User: A tyrosine sits midway along the target strand that this nanobody contacts. The target is a secretion system C-terminal sorting domain-containing protein from the Bacteroidota/Chlorobiota group, possibly just one domain of it.

Target sequence: MKSNINGVLTEYKLGQNYPNPFNPSTKINFSLPERLFISLKIFNSLGEEIETLLNEEFEKGSYEYEWNAANLPSGIYFYKLQTDSFTETKKMILLK

Starting nanobody: QVQLQQSGGGLVQAGGSLRLSCAASGRTSSIKYVGWFRQAPGKEREFVGGILSTPILTTYADSVRGRFTISRDDAKATVYLQMNSLKPEDTAVYYCATSSRSKPLQSASEFGIWGQGTQVTVSS

The predicted pose of the binder on its target:
Amino acid sequence: MKSNINGVLTEYKLGQNYPNPFNPSTKINFSLPERLFISLKIFNSLGEEIETLLNEEFEKGSYEYEWNAANLPSGIYFYKLQTDSFTETKKMILLK
Amino acid sequence: QVQLQQSGGGLVQAGGSLRLSCAASGRTSSIKYVGWFRQAPGKEREFVGGILSTPILTTYADSVRGRFTISRDDAKATVYLQMNSLKPEDTAVYYCATSSRSKPLQSASEFGIWGQGTQVTVSS
């Protein structure tokens, strides 16, 4: 925990998508503290992987991925950012 | 051949906003990634952010995250840098640059075509 102050700091982040609910496009924000191999994947409510959005090496920085889900039915979906040392999953709601 | 024309910029008080434009002409279909850089006097040029065309993926340096937004208008072949909540340390000459490589890039050496630069001055 950092005491100074607020919080600075974790360099890893997976943000909540915006808008949420969305139709059919949303933006997924994430941050990387260093150059890393990452994956960003979409899962349906049954836990099945339905799409890989990113699967490659990225430099340190903050990123915003615009995702278009026009070809998917309304429902609950999950997105997962994964590296060797960091994994986080969040839920999003597609309402067509 | 691609050419880049920048516009926008100027003097603004801290907390204010500016929008920079980077309009491309020529063989614009070769442009896959557009980056924004800035250089303050006596400092090295630093990466600010960039936008990849496919997929649409924007990148921001930590110093500007949450304050700057990059967007594009394909009909005008123009990329914008919207700068909000400006601080005196954002004072610099801002450059746009393009690459035909289809991935996020942050090193200035990866960009072949550069705009002429636009001064942004943020007073306290």
């Amino acid at each position: 925990m950092k005491s100074n102050i607020n919080g600075v700091l974790t360099e890893y982040k997976l943000g909540q998508n915006y808008p949420n609910p969305f139709n059919p496009s949303t933006k997924i924000n994430f941050s990387l503290p260093e150059r890393l191999f990452i994956s960003l994947k979409i899962f349906n409510s049954l836990g099945e992987e339905i799409e890989t959005l990113l699967n490659e090496e990225f430099e340190k920085g903050s990123y915003e991925y615009e995702w278009n889900a026009a070809n998917l039915p309304s429902g609950i979906y999950f997105y997962k950012l994964q590296t060797d040392s960091f994994t986080e999953t969040k839920k999003m709601i597609l309402l067509k | 051949q691609v050419q880049l024309q920048q516009s926008g910029g100027g003097l603004v008080q801290a907390g204010g906003s500016l929008r920079l434009s980077c309009a491309a002409s020529g063989r614009t279909s070769s442009i896959k990634y557009v980056g924004w850089f800035r250089q303050a006097p006596g400092k090295e040029r630093e990466f600010v952010g960039g936008i990849l065309s496919t997929p649409i993926l924007t990148t921001y340096a930590d110093s500007v995250r949450g304050r700057f937004t990059i967007s594009r208008d394909d009909a005008k072949a123009t990329v914008y840098l919207q700068m909000n909540s400006l601080k005196p340390e954002d004072t610099a000459v801002y450059y746009c640059a393009t690459s035909s490589r289809s991935k996020p890039l942050q090193s200035a050496s990866e960009f072949g075509i550069w705009g002429q630069g636009t001064q942004v001055t943020v007073s306290s």

How do they meet?

Reply: Every structure and outcome here is computed, and none is measured. That tyrosine is the target's Tyr63. The nanobody's CDR2 and adjoining framework pair backbone to backbone with target Ser62, Glu64 and Glu66, while side chains from CDR2 and CDR3 cover target Phe58, Tyr63 and Tyr65. Numbering runs sequentially along each chain, without an antibody scheme. Each design is compared with the working design, initially the starting nanobody, and mutations carry forward only when I say so.

User: What do serine in place of the binder's Ile56 and lysine in place of Gln106 do?

Reply: Ile56, in CDR2, lies against target Glu66 and pairs with its backbone; Gln106, in CDR3, hydrogen-bonds to the backbone of target Lys60. The combination is predicted to be strongly deleterious. No reliable complex emerges, and this design cannot separate the two mutations.

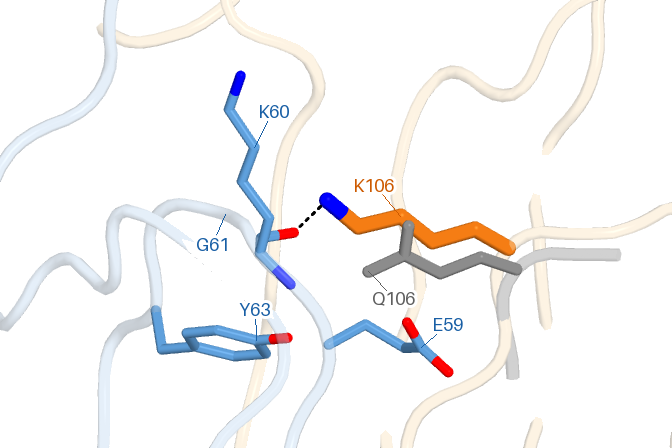
Lysine in place of Gln106 near target Glu59, Lys60, Gly61 and Tyr63, with the old side chain gray, the new one orange and target residues blue. Only one of the repeated predictions is pictured each time, with dashes for its possible hydrogen bonds; only those that persist from model to model count as bonds in the text.

User: And asparagine in place of Thr58?

Reply: This CDR2 threonine shares a backbone hydrogen bond with target Glu64. The mutation is predicted to be neutral. Asparagine keeps the bond, probably because it needs only main-chain atoms.

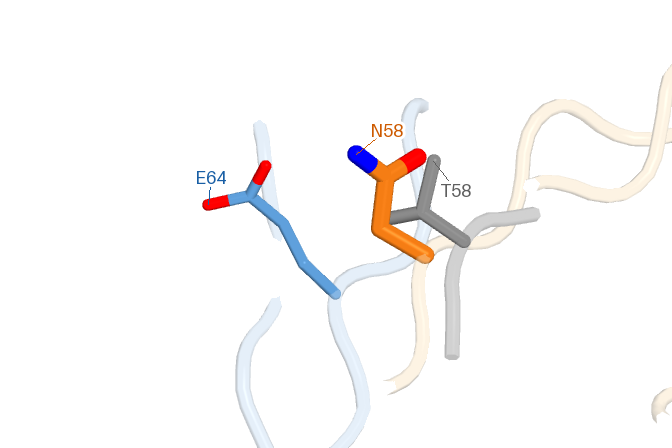
Asparagine in place of Thr58, beside target Glu64.

User: What about leucine in place of Pro55, with isoleucine in place of Thr58?

Reply: Pro55, in CDR2, rests against target Tyr65, and Thr58 pairs with target Glu64. The predicted effect is strongly negative, with no dependable binding arrangement. Losing proline's rigidity could unsettle the loop, but either mutation may be responsible.

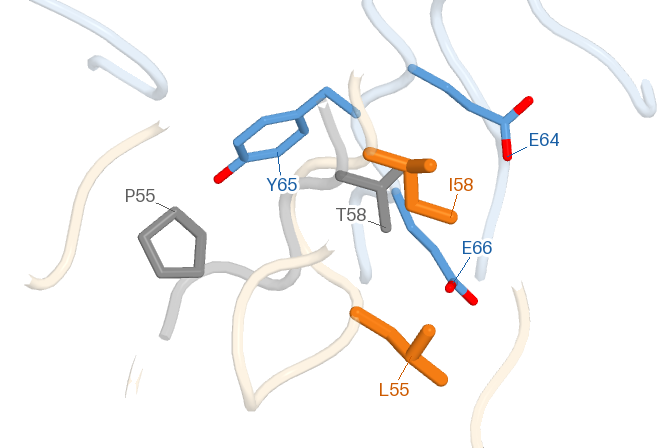
Isoleucine in place of Thr58 and leucine in place of Pro55, with target Glu64, Tyr65 and Glu66.

User: Threonine in place of Ile56, plus tryptophan in place of Thr59?

Reply: Ile56 meets target Glu66, and Thr59, also in CDR2, touches target Tyr63. This design is predicted to bind more weakly, and its placement is uncertain. Threonine offers less nonpolar surface than isoleucine, and tryptophan may be too bulky, but neither is isolated.

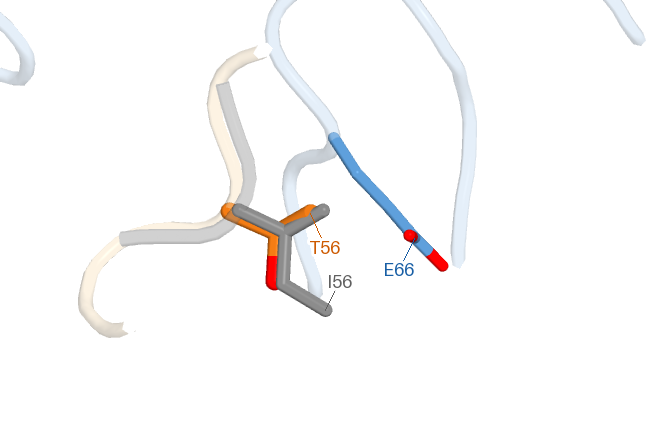
Threonine in place of Ile56, beside target Glu66.

User: How does histidine in place of Gln106 fare?

Reply: Gln106 bonds to the backbone of target Lys60. The mutation is predicted to be tolerated, with no clear gain. Histidine lies against target Glu59 instead, while binder Thr59 gains a hydrogen bond to the backbone of target Ser62, so the changes may balance.

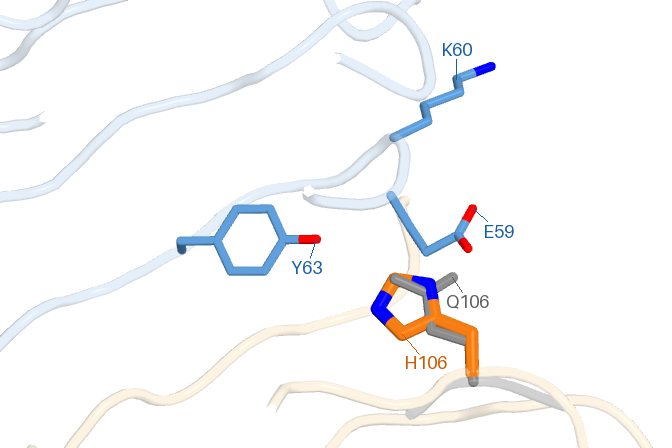
Histidine in place of Gln106, with target Glu59, Lys60 and Tyr63.

User: What about alanine in place of Tyr33 and isoleucine in place of Leu57?

Reply: Tyr33, in CDR1, has no lasting contact with the target, whereas Leu57, in CDR2, touches target Phe58, Tyr63 and Tyr65. The pair is predicted to be beneficial, and both enter the working design. Ile57 meets the same rings, Ala33 stays clear of the target, and binder Gln106 gains a hydrogen bond to target Tyr63. Isoleucine branches next to the backbone, which tends to favor a strand, though an indirect effect of Ala33 is also possible.

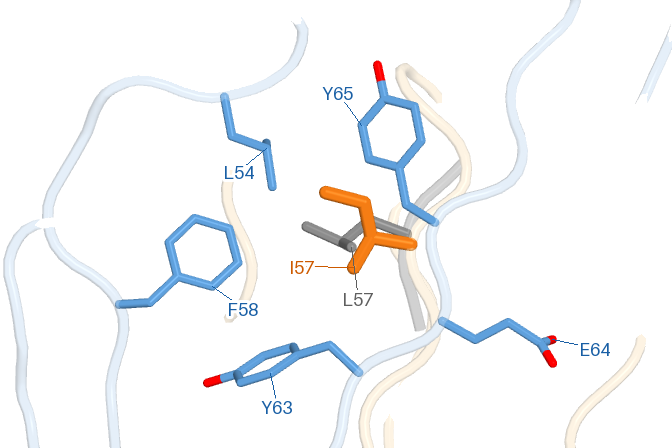
Isoleucine in place of Leu57, with target Leu54, Phe58, Tyr63, Glu64 and Tyr65.

User: Threonine in place of Ile57, together with aspartate in place of Thr59?

Reply: Ile57 lies against the target's aromatic patch, and Thr59 against target Tyr63. This is predicted to be severely damaging, leaving no credible complex. Extra polarity probably suits the rings poorly, and aspartate brings negative charge toward an acidic strand; either could matter.

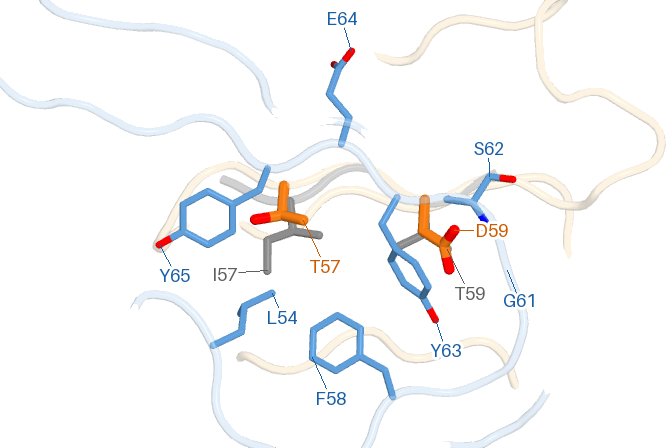
Threonine in place of Ile57 and aspartate in place of Thr59, laid onto the working design's pose, with target Leu54, Phe58 and Gly61 through Tyr65.

User: What does lysine in place of Gln106 do alone?

Reply: Gln106 now hydrogen-bonds to target Tyr63 and the backbone of target Lys60. The design is predicted to bind more tightly and becomes the working design. Lysine keeps the backbone bond and lies against Tyr63 instead of bonding to it. Binder Thr59 gains a bond to the backbone of target Ser62, while binder Tyr60 loses its own. Lysine's long carbon chain plausibly covers the ring while its amine reaches the backbone. This also casts suspicion on Ser56 in the first design, although the background differs.

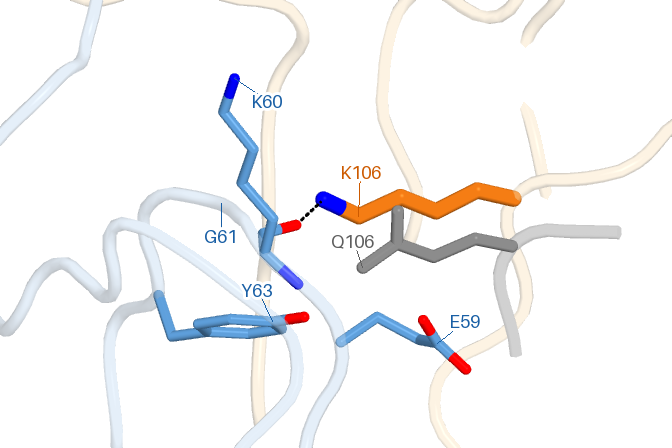
Lysine in place of Gln106, with target Glu59, Lys60, Gly61 and Tyr63.

User: And alanine in place of Ile57?

Reply: Ile57 spans target Phe58, Tyr63 and Tyr65. The predicted effect is sharply negative, and the nanobody finds no convincing position. A lone methyl group probably cannot fill the space against those rings.

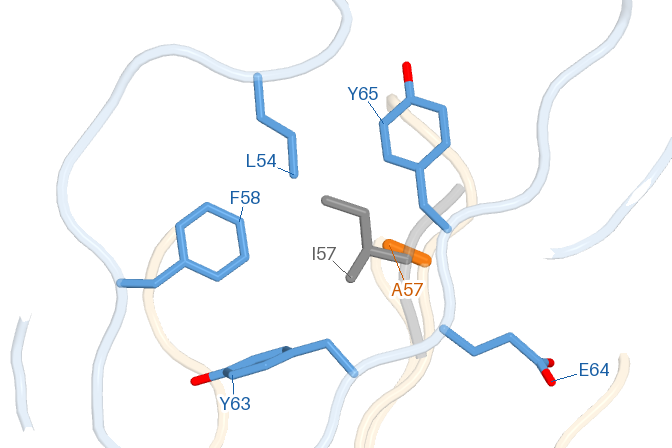
Alanine in place of Ile57, laid onto the working design's pose, with target Leu54, Phe58, Tyr63, Glu64 and Tyr65.

User: Methionine in place of Ile56?

Reply: Ile56 has backbone and side-chain contact with target Glu66. The mutation is predicted to be highly deleterious. Methionine retains both, so the contacts do not explain the result. Isoleucine's stiffer, branched shape may hold the strand better.

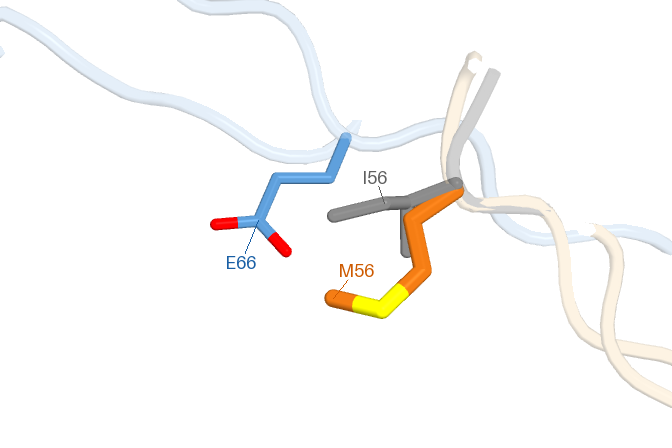
Methionine in place of Ile56, beside target Glu66.

User: What about valine in place of Pro104?

Reply: Pro104, in CDR3, rests against target Phe58 and Tyr63. The mutation is predicted to be advantageous and joins the working design. Valine touches the same rings, and binder Lys106 gains a hydrogen bond to target Tyr63. Releasing proline's backbone constraint may let the loop settle while preserving the nonpolar contact.

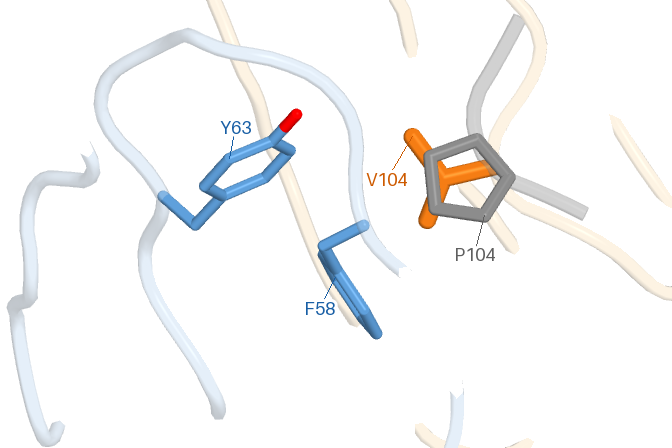
Valine in place of Pro104, with target Phe58 and Tyr63.

User: How about histidine in place of Thr59?

Reply: Thr59 bonds to the backbone of target Ser62 and touches target Tyr63. This design is predicted to bind much more weakly. Histidine still touches the ring but lacks the bond, and binder Lys106 loses both its contacts with Tyr63. A new bond from the binder's framework Arg65 to Ser62 apparently cannot compensate. The larger side chain may crowd the tyrosine.

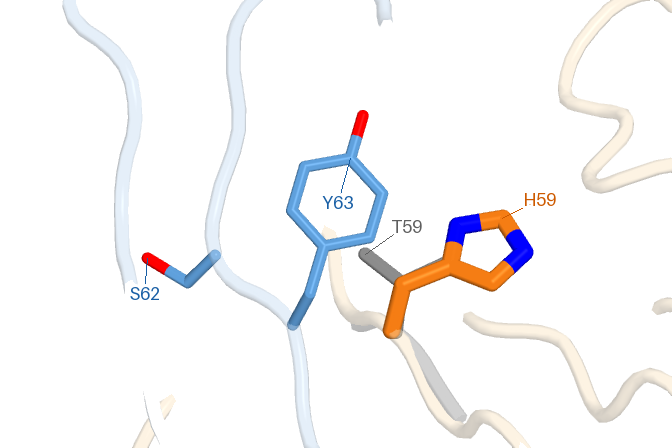
Histidine in place of Thr59, with target Ser62 and Tyr63.

User: Proline in place of Leu105, with serine in place of Lys106?

Reply: Leu105, in CDR3, makes no consistent target contact; Lys106 engages target Lys60 and Tyr63. The predicted effect is negative. Pro105 stays clear of the target and Ser106 only grazes target Glu59, though binder Tyr60 and Arg65 gain bonds to target Ser62. Serine is probably too short, but proline could also distort the loop.

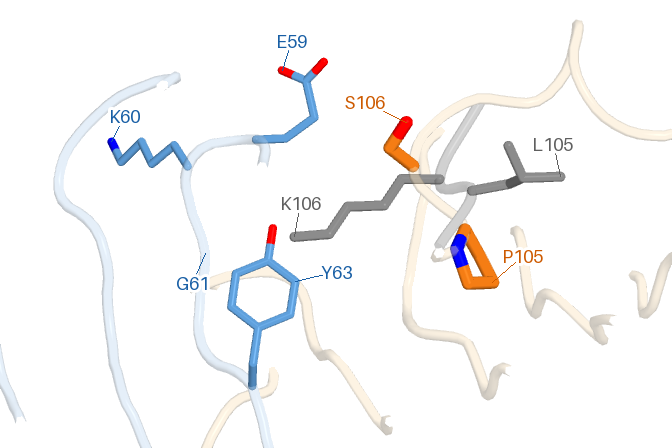
Serine in place of Lys106 and proline in place of Leu105, with target Glu59, Lys60, Gly61 and Tyr63.

User: And isoleucine in place of Thr59?

Reply: Thr59 links the backbone of target Ser62 with the ring of target Tyr63. The mutation is predicted to be very damaging. Isoleucine touches the ring but has no hydroxyl for the bond. Binder Ile57 and Lys106 both lose contact with Tyr63, while binder Tyr60 and Arg65 gain bonds to Ser62. As with histidine, this suggests that the position needs something small that can hydrogen-bond.

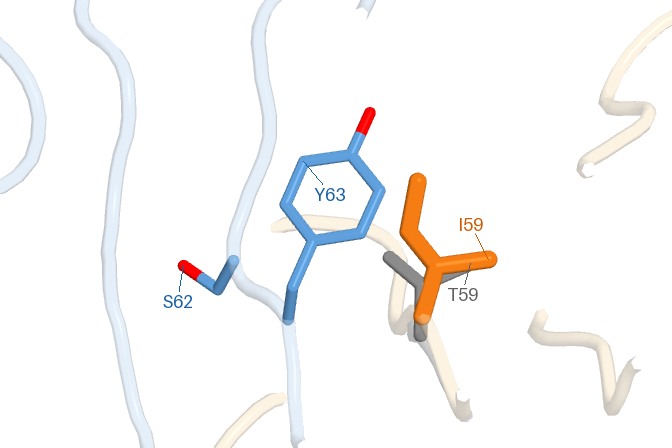
Isoleucine in place of Thr59, with target Ser62 and Tyr63.

User: Glutamate in place of Ala108?

Reply: This CDR3 alanine sits away from the target. The mutation is predicted to be neutral. Glutamate makes no lasting contact either, so its charge probably stays in solvent.

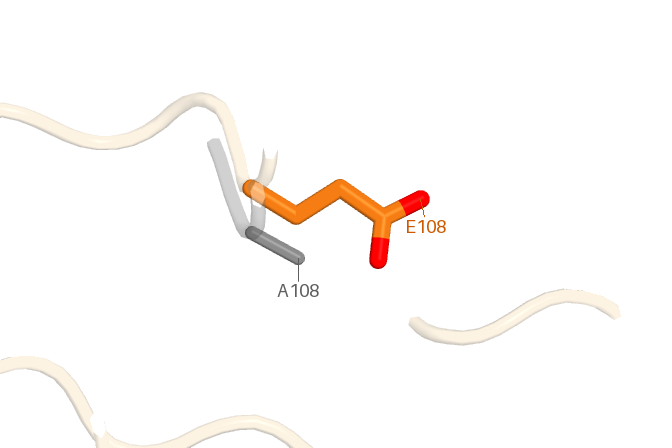
Glutamate in place of Ala108, with no target residue close enough to draw.

User: What about lysine in place of Ile56 and glutamate in place of Val104?

Reply: Ile56 lies beside target Glu66, and Val104 against target Phe58 and Tyr63. Together the mutations are predicted to be strongly deleterious, and no trustworthy complex forms. Burying a carboxylate against aromatic rings is usually costly, but the lysine could be enough to account for the loss.

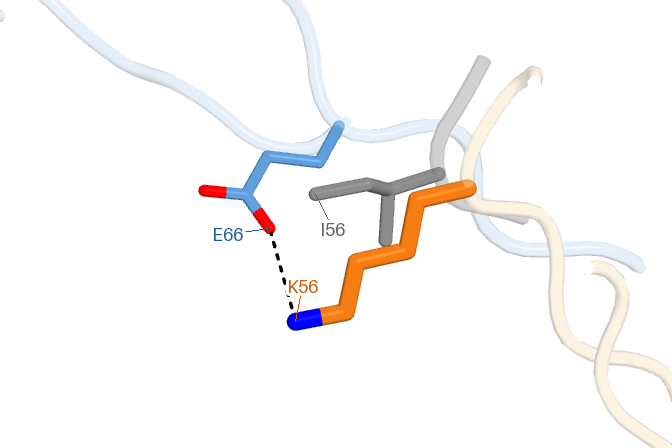
Lysine in place of Ile56, beside target Glu66.

User: Leucine in place of Arg101, plus arginine in place of Lys106?

Reply: Arg101, in CDR3, has no regular target partner, while Lys106 bonds to target Tyr63 and the backbone of target Lys60. The design is predicted to bind more weakly. Leu101 also stays off the target, and Arg106 merely brushes target Glu59, Lys60 and Tyr63. Arginine's broad tip may fit poorly despite keeping the charge, though Leu101 could contribute.

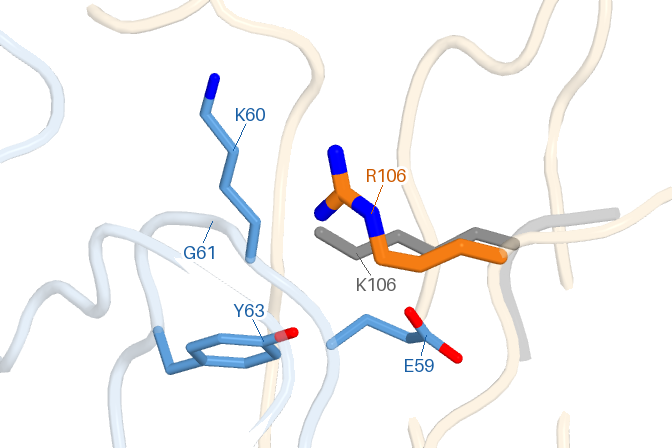
Arginine in place of Lys106, with target Glu59, Lys60, Gly61 and Tyr63.

User: And valine in place of Lys106?

Reply: Lys106 lies along target Tyr63, bonding to it and to the backbone of target Lys60. The predicted effect is negative. Valine keeps no stable contact, presumably because it lacks both the reach and a polar tip.

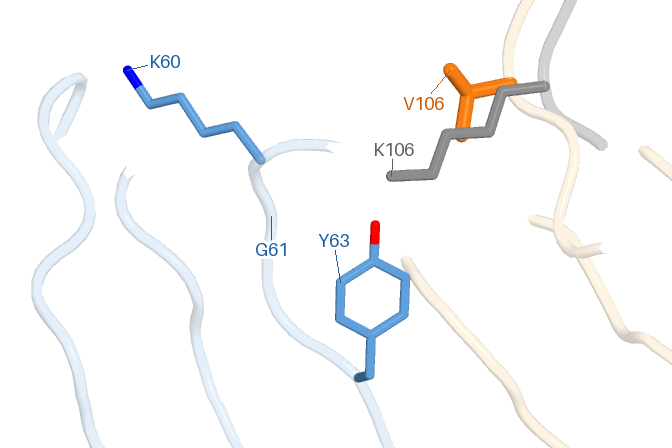
Valine in place of Lys106, with target Lys60, Gly61 and Tyr63.

User: What does lysine in place of Ile56 do alone?

Reply: Ile56 lies against target Glu66 and pairs with its backbone. The mutation is predicted to be severely damaging. Lysine keeps those contacts and even adds a salt bridge to Glu66, and binder Arg65 gains a bond to target Ser62, but binder Val104 loses contact with target Tyr63. As with methionine, a flexible side chain may support the strand poorly, and an exposed salt bridge often contributes little.

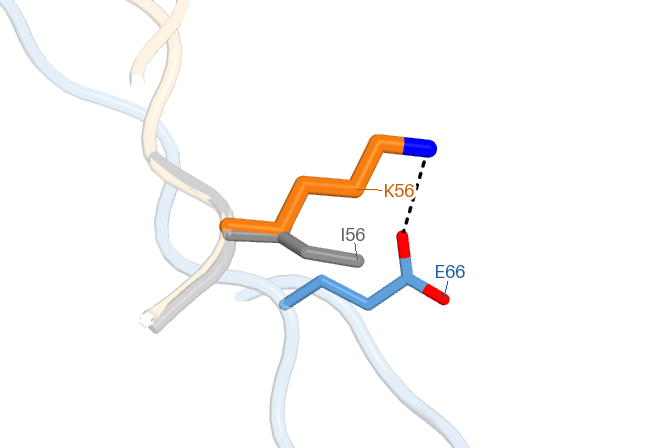
Lysine in place of Ile56, beside target Glu66.

User: Which design is best overall?

Reply: It is the working design with alanine in place of Tyr33, isoleucine in place of Leu57, valine in place of Pro104 and lysine in place of Gln106. It is predicted to bind much more tightly than the starting nanobody, with a confidently modelled interface.

Final sequence: QVQLQQSGGGLVQAGGSLRLSCAASGRTSSIKAVGWFRQAPGKEREFVGGILSTPIITTYADSVRGRFTISRDDAKATVYLQMNSLKPEDTAVYYCATSSRSKVLKSASEFGIWGQGTQVTVSS

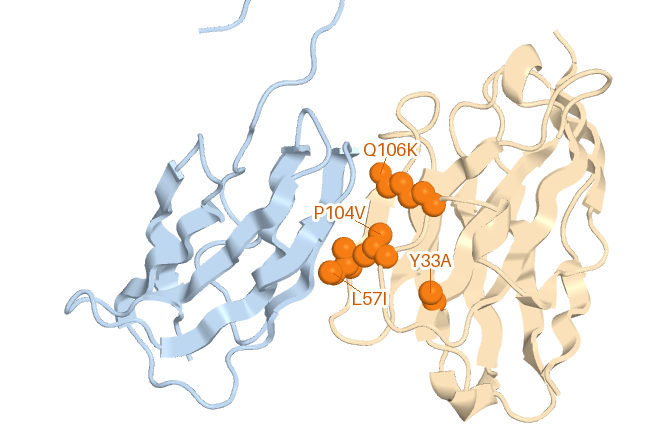
The whole final complex, with the target pale blue, the binder pale orange and the side chains that differ from the start as orange spheres.

User: What does this target want from a binder?

Reply: The predictions favor a CDR2 strand paired with the backbone of target Glu64 and Glu66, and nonpolar cover for target Phe58, Tyr63 and Tyr65. On the binder, Ile57 and Val104 supply that cover, assisted by Pro55. Position 56 favors branched, hydrophobic isoleucine, and position 59 favors threonine, small and able to bond to the backbone of target Ser62. Position 106 favors lysine, long enough to lie along target Tyr63 and reach the backbone of target Lys60. Asparagine at 58 and glutamate at 108 are tolerated.

The predictions argue against shrinking binder position 57, enlarging 59, putting a short side chain at 106, or placing a long, flexible one at 56, even when it offers a salt bridge.